The target is a nickel transporter from Methylothermaceae.

Target sequence: MKLIPVIDLLQGQAVMALRGQRQSYQPLSTPLCPDSRPEQVIEAYLGLYPFDCIYIADLDSIQSQGNNHKTITSLQRRFPHLQFWVDAGYPTLPHSPYIIPVIGSESLQPSDLEVLPSLSGNWILSLDFNGNGFLGPLELLENTMQWPKSVIIMTLAKVGSLEGPDWNRLRSVVQRDPSRHWIAAGGIRHQQDCNRLARFGIHCVLVASALHYGKIKL

Starting binder: MSKPSSDDEEEELRRILRRELRELRFELYKVFEGIYKYEDGNDDGDSSSSPFSGFSDETLEALKEVLRDVMRLIRALLNILDEEEDQ

A model of the two together, with the target as the first chain:
Amino acid sequence: MKLIPVIDLLQGQAVMALRGQRQSYQPLSTPLCPDSRPEQVIEAYLGLYPFDCIYIADLDSIQSQGNNHKTITSLQRRFPHLQFWVDAGYPTLPHSPYIIPVIGSESLQPSDLEVLPSLSGNWILSLDFNGNGFLGPLELLENTMQWPKSVIIMTLAKVGSLEGPDWNRLRSVVQRDPSRHWIAAGGIRHQQDCNRLARFGIHCVLVASALHYGKIKL
Amino acid sequence: MSKPSSDDEEEELRRILRRELRELRFELYKVFEGIYKYEDGNDDGDSSSSPFSGFSDETLEALKEVLRDVMRLIRALLNILDEEEDQ
Repeated sequence: MKLIPVIDLLQGQAVMALRGQRQSYQPLSTPLCPDSRPEQVIEAYLGLYPFDCIYIADLDSIQSQGNNHKTITSLQRRFPHLQFWVDAGYPTLPHSPYIIPVIGSESLQPSDLEVLPSLSGNWILSLDFNGNGFLGPLELLENTMQWPKSVIIMTLAKVGSLEGPDWNRLRSVVQRDPSRHWIAAGGIRHQQDCNRLARFGIHCVLVASALHYGKIKL
Repeated sequence: MSKPSSDDEEEELRRILRRELRELRFELYKVFEGIYKYEDGNDDGDSSSSPFSGFSDETLEALKEVLRDVMRLIRALLNILDEEEDQ
């Protein structure tokens, strides 16, 4: 199982994500890292394991309330060995050859789907779900031919909860294209969850809370 | 005498190469990080035991730039190997 640590950025600081309720997010302070500076959070992650990839959600950019471009550029220069996966909210795409853009379905309109096949370079699709269901154009969820090689199943209602993955959601989405390079996000608690995900054909996970509270064996 | 297929040998060599490149890149990062921590800790007044204590500020900056470039080159090599794996 490949683990990818997560950083959510708000106004240049790492924040603790909880259930997708972005208005209630607070500056990060956890047993792993009592500091909300994102370079300190990355150093804390690297103290646990030699991770080679970090996922960043630029929440200011996703919400159209500014951006964290300077912060992300500084992190990339400070940690040049890391691959960065960055969701900056479509149509804003990162402008660095050292970043793989993540395009979340919550940022897409139906008219955007026609443009996706023409995007140059590698990118990652995030299929975003909240408590009410899929966020974004339903056609995207139904038409797997529009998907890139790697796809995240982002279950926002489970993010930061340590309540376990949304197993029914994960099974239902994976069955649409079982051979896809799947990444799971939300609710991952411990090694047993990772083992069960692997049996679903999911070999990569985004994790934050389980790392911060020492719940996953590395 | 039975030999593994050339595809099996090639795949094993690519796996070893990817592993060695990732390990090297992380070791280079540890040296790179050490320079930053030395520079931050230099204001604490106890830097004489550091392996970096004999280097000028200009040399430390040059080391960081070279290490950054090498780590980025290794990542480019790893990307090439991953693309070949997908073919």

Nothing here is measured in a lab: all structures and outcomes are computed predictions.

Trial 1 makes Y36Q/R68Y in the starting binder. Tyr36, on helix 1, rests against target Arg78; Arg68, on helix 2, contacts target Arg77 and Pro80. In short, the prediction is much worse. The complex cannot be placed reliably, so contacts offer no explanation.

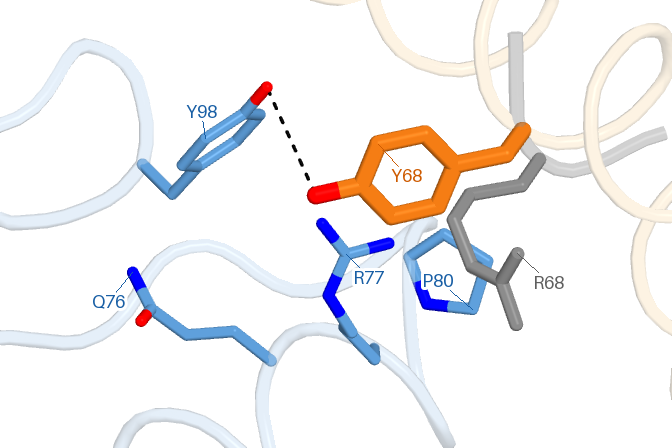
R68Y near target Arg77 and Pro80, with the old side chain gray, the new one orange and target residues blue. In every panel, a dashed line is a polar contact in that particular model; a bond that most other predictions lack is treated as absent in the text.

Trial 2 is K37L/R68M/R72A. Alongside Arg68, binder Lys37 grazes target Glu43, and binder Arg72 leans on target Tyr98. In this variant, the modelled interaction is greatly weakened. Again no dependable pose emerges. Both trials replace Arg68, but neither isolates it.

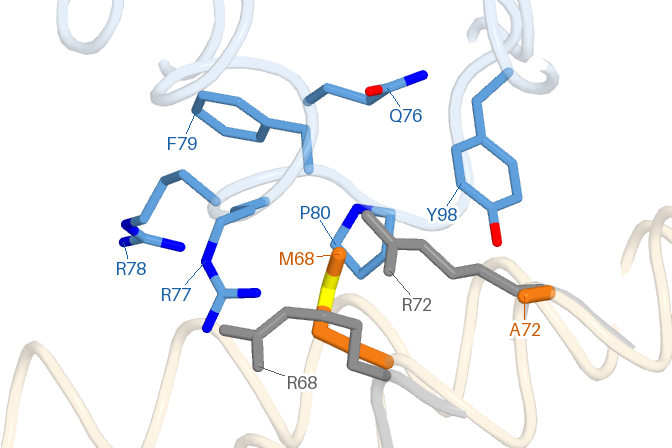
R68M/R72A overlaid on the earlier pose, near target Arg77, Pro80 and Tyr98.

Trial 3 is F32Y/I80R. Phe32, on helix 1, lies against target Arg78 and Pro80, while binder Ile80 has no lasting contact. With these included, the binder is predicted to outbind the start, and it becomes the current lead. Tyr32 keeps the ring contacts and hydrogen-bonds to the target's Arg77 backbone, which binder Arg68 releases. Binder Arg80 stays unengaged, so the added hydroxyl is the likelier contributor, though untested alone.

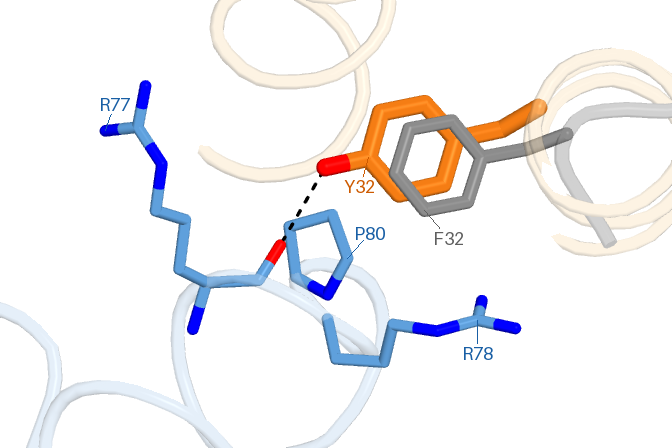
F32Y beside target Arg77, Arg78 and Pro80.

Trial 4 is R68T/D86E. Binder Arg68 touches target Arg77 and Pro80, and Asp86, in the binder's tail, forms a salt bridge with target Lys149. With this pair, the binder is expected to bind less tightly. Glu86 keeps the bridge, but Thr68 reaches only Pro80, and hydrogen bonds to target Gln83 and Asn122 disappear. Arginine's reach may outweigh the cost of sitting near another positive charge.

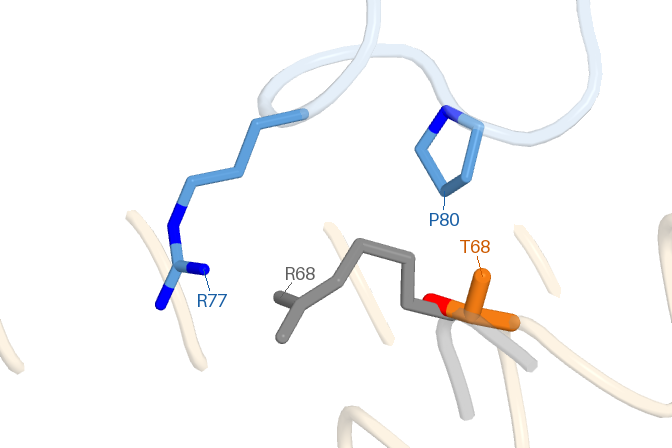
R68T beside target Arg77 and Pro80.

Trial 5 is Y36F/R72F. Binder Tyr36 meets target Arg78, while binder Arg72 touches target Tyr98 and hydrogen-bonds to target Gln76. Per the model, the pair probably impairs recognition. Phe36 still meets Arg78, and Phe72 contacts target Pro97 and Tyr98, but the bonds to Gln76 and target Gln83 go. A bulky ring may shift helix 2.

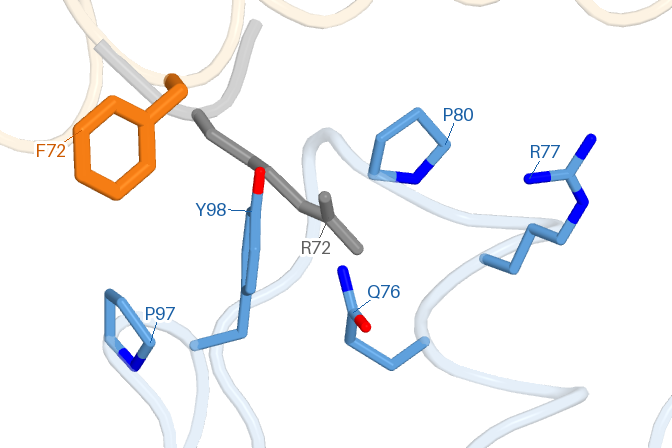
R72F near target Gln76, Pro97 and Tyr98.

Trial 6 is F26D/R72M/E83H. Besides Arg72, it replaces binder Phe26, which covers target Pro50, and binder Glu83, which hydrogen-bonds to target Asn122. The predicted verdict is far worse. No trustworthy pose results, though putting a charge against a nonpolar patch is a plausible cost.

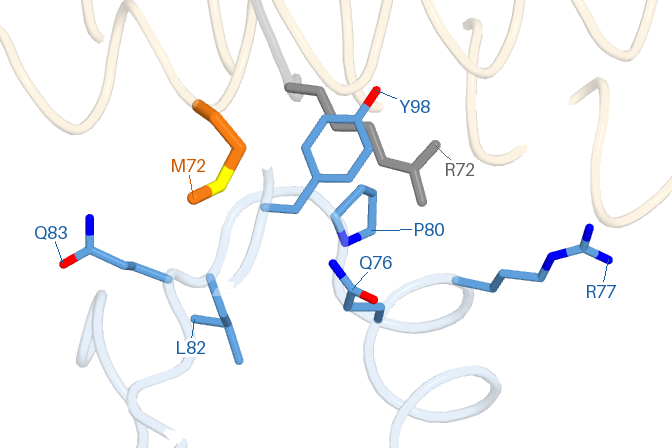
R72M near target Gln76, Pro80 and Tyr98.

Trial 7 is R25N/R72L/D86K. Binder Arg25 pairs with target Asp52 and touches target His81; binder Arg72 and Asp86 engage target Gln76/Tyr98 and Lys149, respectively. Here the modelled interaction is strengthened, making this the current lead. Asn25 and Lys86 give up salt bridges but stay in contact, and Leu72 spans target Pro80 and Tyr98. Binder Phe26 gains target Leu46, while binder Arg75 now bonds to the backbones of Asp52 and His81. Snugger seating may be responsible, but no single mutation can be credited.

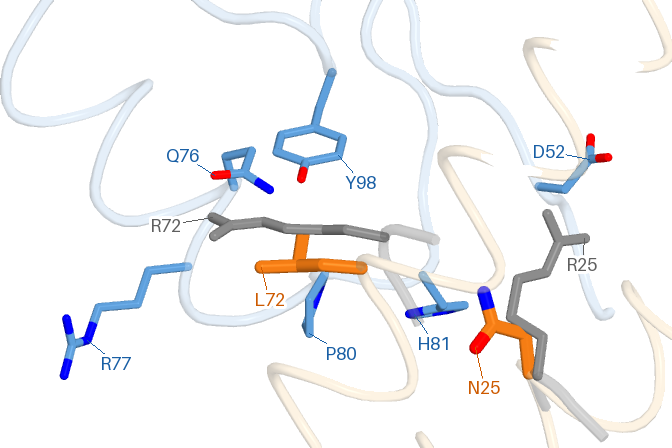
R72L and R25N near target Asp52, Pro80, His81 and Tyr98.

Trial 8 is F26Y/R68Q. Binder Phe26 covers target Leu46 and Pro50, and binder Arg68 lies along target Arg77 and Pro80. As long as these mutations are included, the binder is predicted to underperform the current lead. Gln68 gains hydrogen bonds to Arg77, but Tyr26 loses Leu46, and binder Arg75 loses the target's Asp52 backbone. The hydroxyl may fit that nonpolar patch poorly.

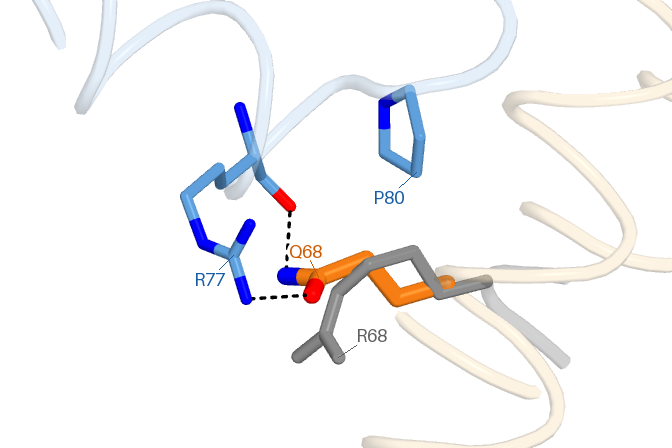
R68Q beside target Arg77 and Pro80.

Trial 9 is N25S/L72M/A76K. Binder Asn25 touches target His81, binder Leu72 spans target Pro80 and Tyr98, and binder Ala76 just brushes Tyr98. Weaker binding is expected. Lys76 reaches target Pro97 and Tyr98, but Ser25 nearly loses His81, and Met72 trades Pro80 for target Arg77. Binder Phe26 also leaves target Leu46, suggesting that the added contacts come with poorer seating.

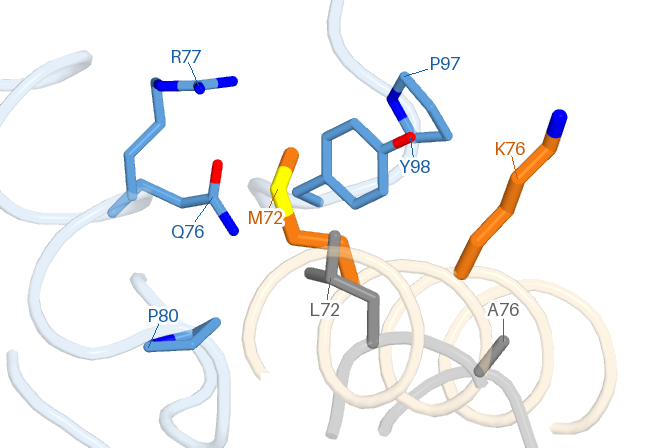
L72M/A76K near target Arg77, Pro80, Pro97 and Tyr98.

Trial 10 is Y29N/K86R. Tyr29, on helix 1, nestles among target Leu46, Phe79 and His81; binder Lys86 touches target Lys149. Per the model, recognition probably suffers badly. Asn29 hydrogen-bonds to His81 but abandons the other two, while Arg86 replaces binder Glu83 in bonding to target Asn122. Losing the ring's hydrophobic coverage is the likely cost.

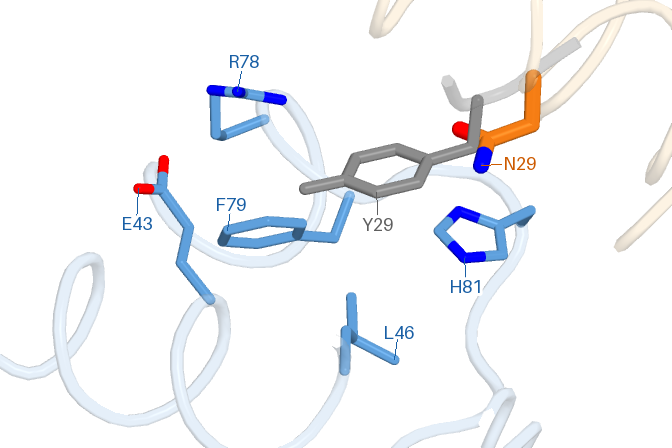
Y29N near target Leu46, Phe79 and His81.

Trial 11 is Y29W/D40E, changing the same tyrosine and binder Asp40, which hardly reaches target Arg78. In a word, the prediction is better, and this becomes the current lead. Trp29 keeps target Leu46, Phe79 and His81 and adds a hydrogen bond to the Arg78 backbone. Glu40, one carbon longer than aspartate, forms a salt bridge with Arg78. Either or both could explain the gain.

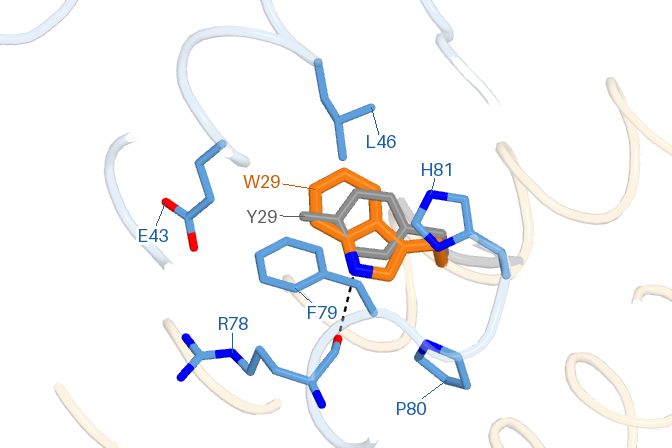
Y29W among target Leu46, Arg78, Phe79 and His81.

Trial 12 is R22I/Q87N. Binder Arg22 forms a salt bridge with target Asp52, and the binder's terminal Gln87 has no stable partner. The modelled interaction is roughly preserved, and the current lead stays. Ile22 still touches Asp52, while Asn87 skims target Lys149 and His181. The bridge appears dispensable, unless a new backbone bond from binder Asp82 to Lys149 compensates.

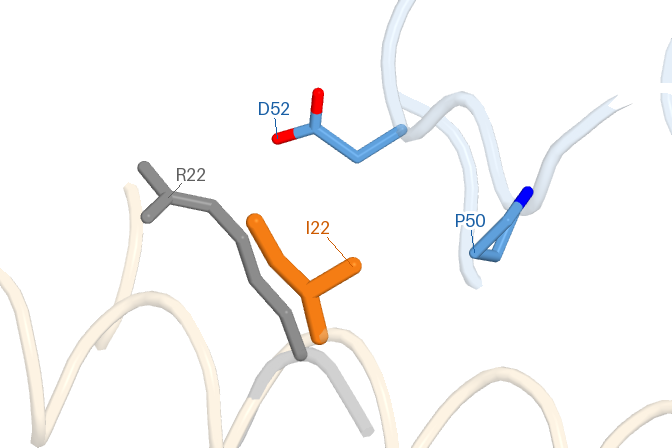
R22I near target Pro50 and Asp52.

Trial 13 is F26Y/R68Y/R75V. Along with binder Phe26 and Arg68, it replaces Arg75 on helix 2, which pairs with target Asp52, bonds to the Asp52 and His81 backbones, and touches target Leu82 and Gln83. This binder is predicted to trail the current lead. Tyr68 retains target Arg77 and Pro80, but Tyr26 again loses target Leu46, and Val75 touches only His81. Short, nonpolar valine cannot rebuild arginine's network, which probably contributes.

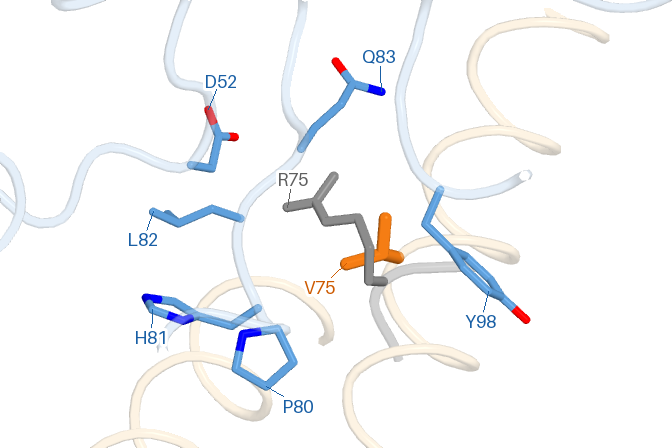
R75V near target Asp52, His81, Leu82 and Gln83.

Trial 14 is E40W/L72Y. Binder Glu40 pairs with target Arg78, and binder Leu72 sits against target Pro80 and Tyr98. With these mutations, the binder is expected to bind less tightly. Tyr72 keeps both contacts and bonds to the target's Gln76 backbone, whereas Trp40 finds no consistent partner. The lost salt bridge is the most visible suspect.

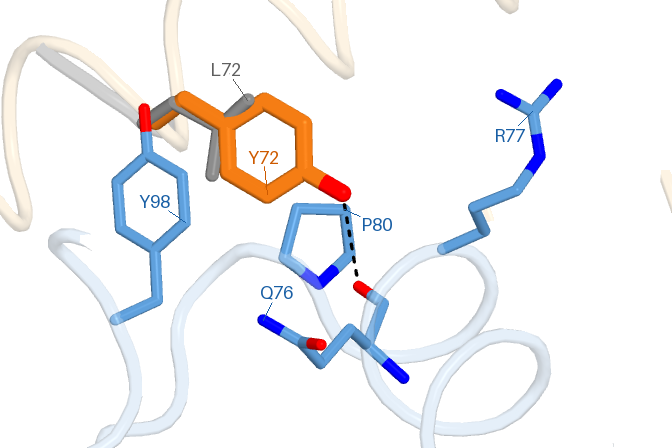
L72Y near target Gln76, Pro80 and Tyr98.

Trial 15 is Y32H/Y36F. Both binder tyrosines lie against target Arg78; Tyr32 also touches target Pro80 and bonds to the target's Arg77 backbone. Per the model, the pair probably impairs recognition severely. His32 and Phe36 make only glancing contact. Phe36 keeps its contact in trial 5, so the smaller ring at 32 may be what loosens this patch.

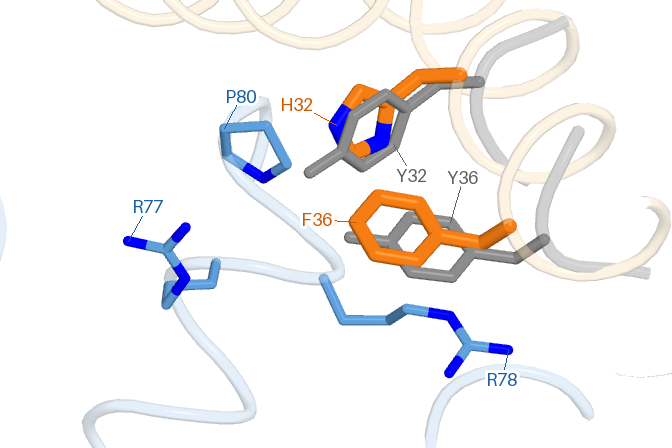
Y32H/Y36F near target Arg77, Arg78 and Pro80.

Trial 16 is N79R/E83R. On helix 2, Asn79 and Glu83 hydrogen-bond to target Gln83 and Asn122, respectively. Summed up, the prediction is worse. Arg79 bonds instead to the target's Pro97 backbone, and Arg83 scarcely meets Asn122. Binder Arg68, Leu72 and Arg75 each lose a contact, suggesting that the longer, positive side chains displace the helix.

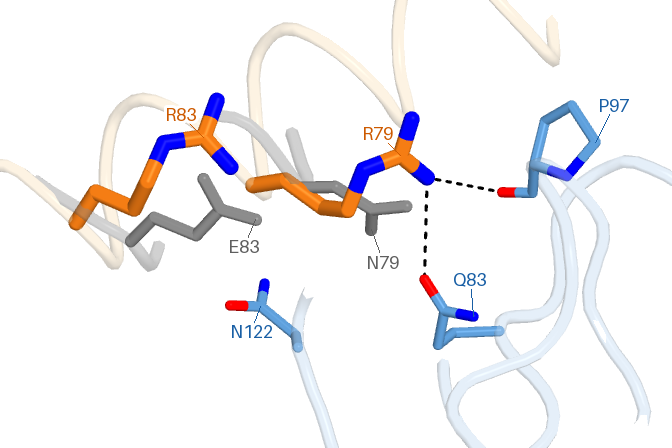
N79R/E83R near target Gln83, Pro97 and Asn122.

Trial 17 is F26L/R75H. Binder Phe26 covers target Leu46 and Pro50, while binder Arg75 holds target Asp52 and the stretch from His81 to Gln83. The modelled interaction is greatly weakened. Leu26 loses steady contact, and His75 bonds to the target backbone from Pro80 to Leu82 but misses Asp52. Both replacements seem too short to do their predecessors' jobs.

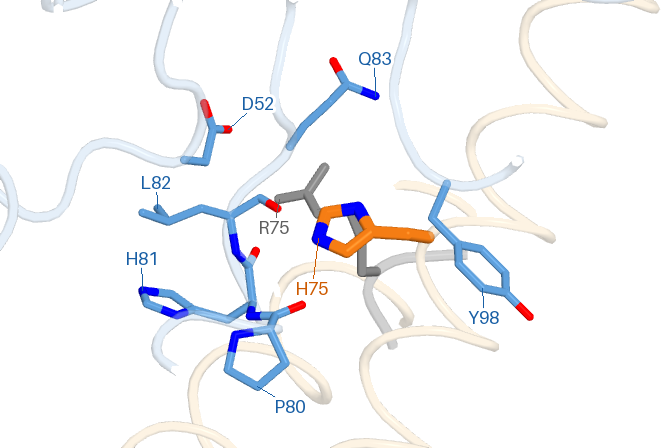
R75H near target Asp52, Pro80, His81 and Leu82.

The best design comes from trial 11 and carries R25N/Y29W/F32Y/D40E/R72L/I80R/D86K. Its modelled interface is confident, and it is predicted to bind far better than the start.

Final binder: MSKPSSDDEEEELRRILRRELRELNFELWKVYEGIYKYEEGNDDGDSSSSPFSGFSDETLEALKEVLRDVMLLIRALLNRLDEEEKQ

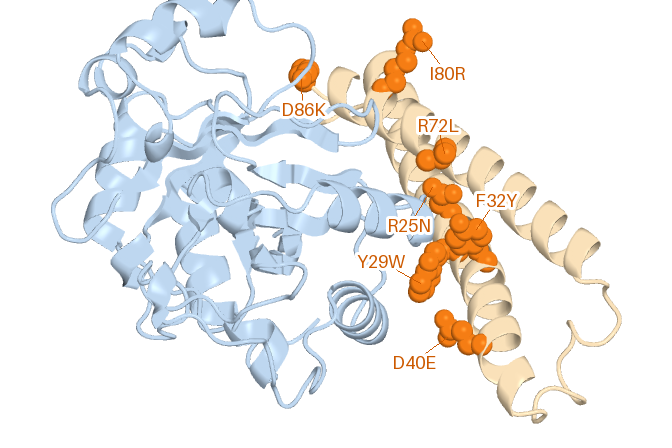
The final complex, with the target pale blue, the binder pale orange and side chains that differ from the start as orange spheres.

Mutations always come in groups here, so preferences at single positions remain inferences. On binder helix 1, the predictions favor aromatic side chains: Phe26 over target Leu46 and Pro50, Trp29 among target Leu46, Phe79 and His81, and Tyr32 and Tyr36 against target Arg78. Trp29 and Tyr32 also bond to the target's backbone, and Glu40 supplies an acid long enough to reach Arg78.

On helix 2, they favor long Arg68, compact hydrophobic Leu72 and the unvaried Met71 around target Pro80. Arg75 ties target Asp52 to the His81 backbone, while polar Asn79 and Glu83 meet target Gln83 and Asn122. Salt bridges from binder positions 22, 25 and 86 look negotiable.

The predictions argue against shrinking the aromatic side chains, adding polarity at 26, replacing Arg68 or Arg75, placing rings at 72, or putting arginines at both 79 and 83. New hydrogen bonds seem to help most when the existing packing survives.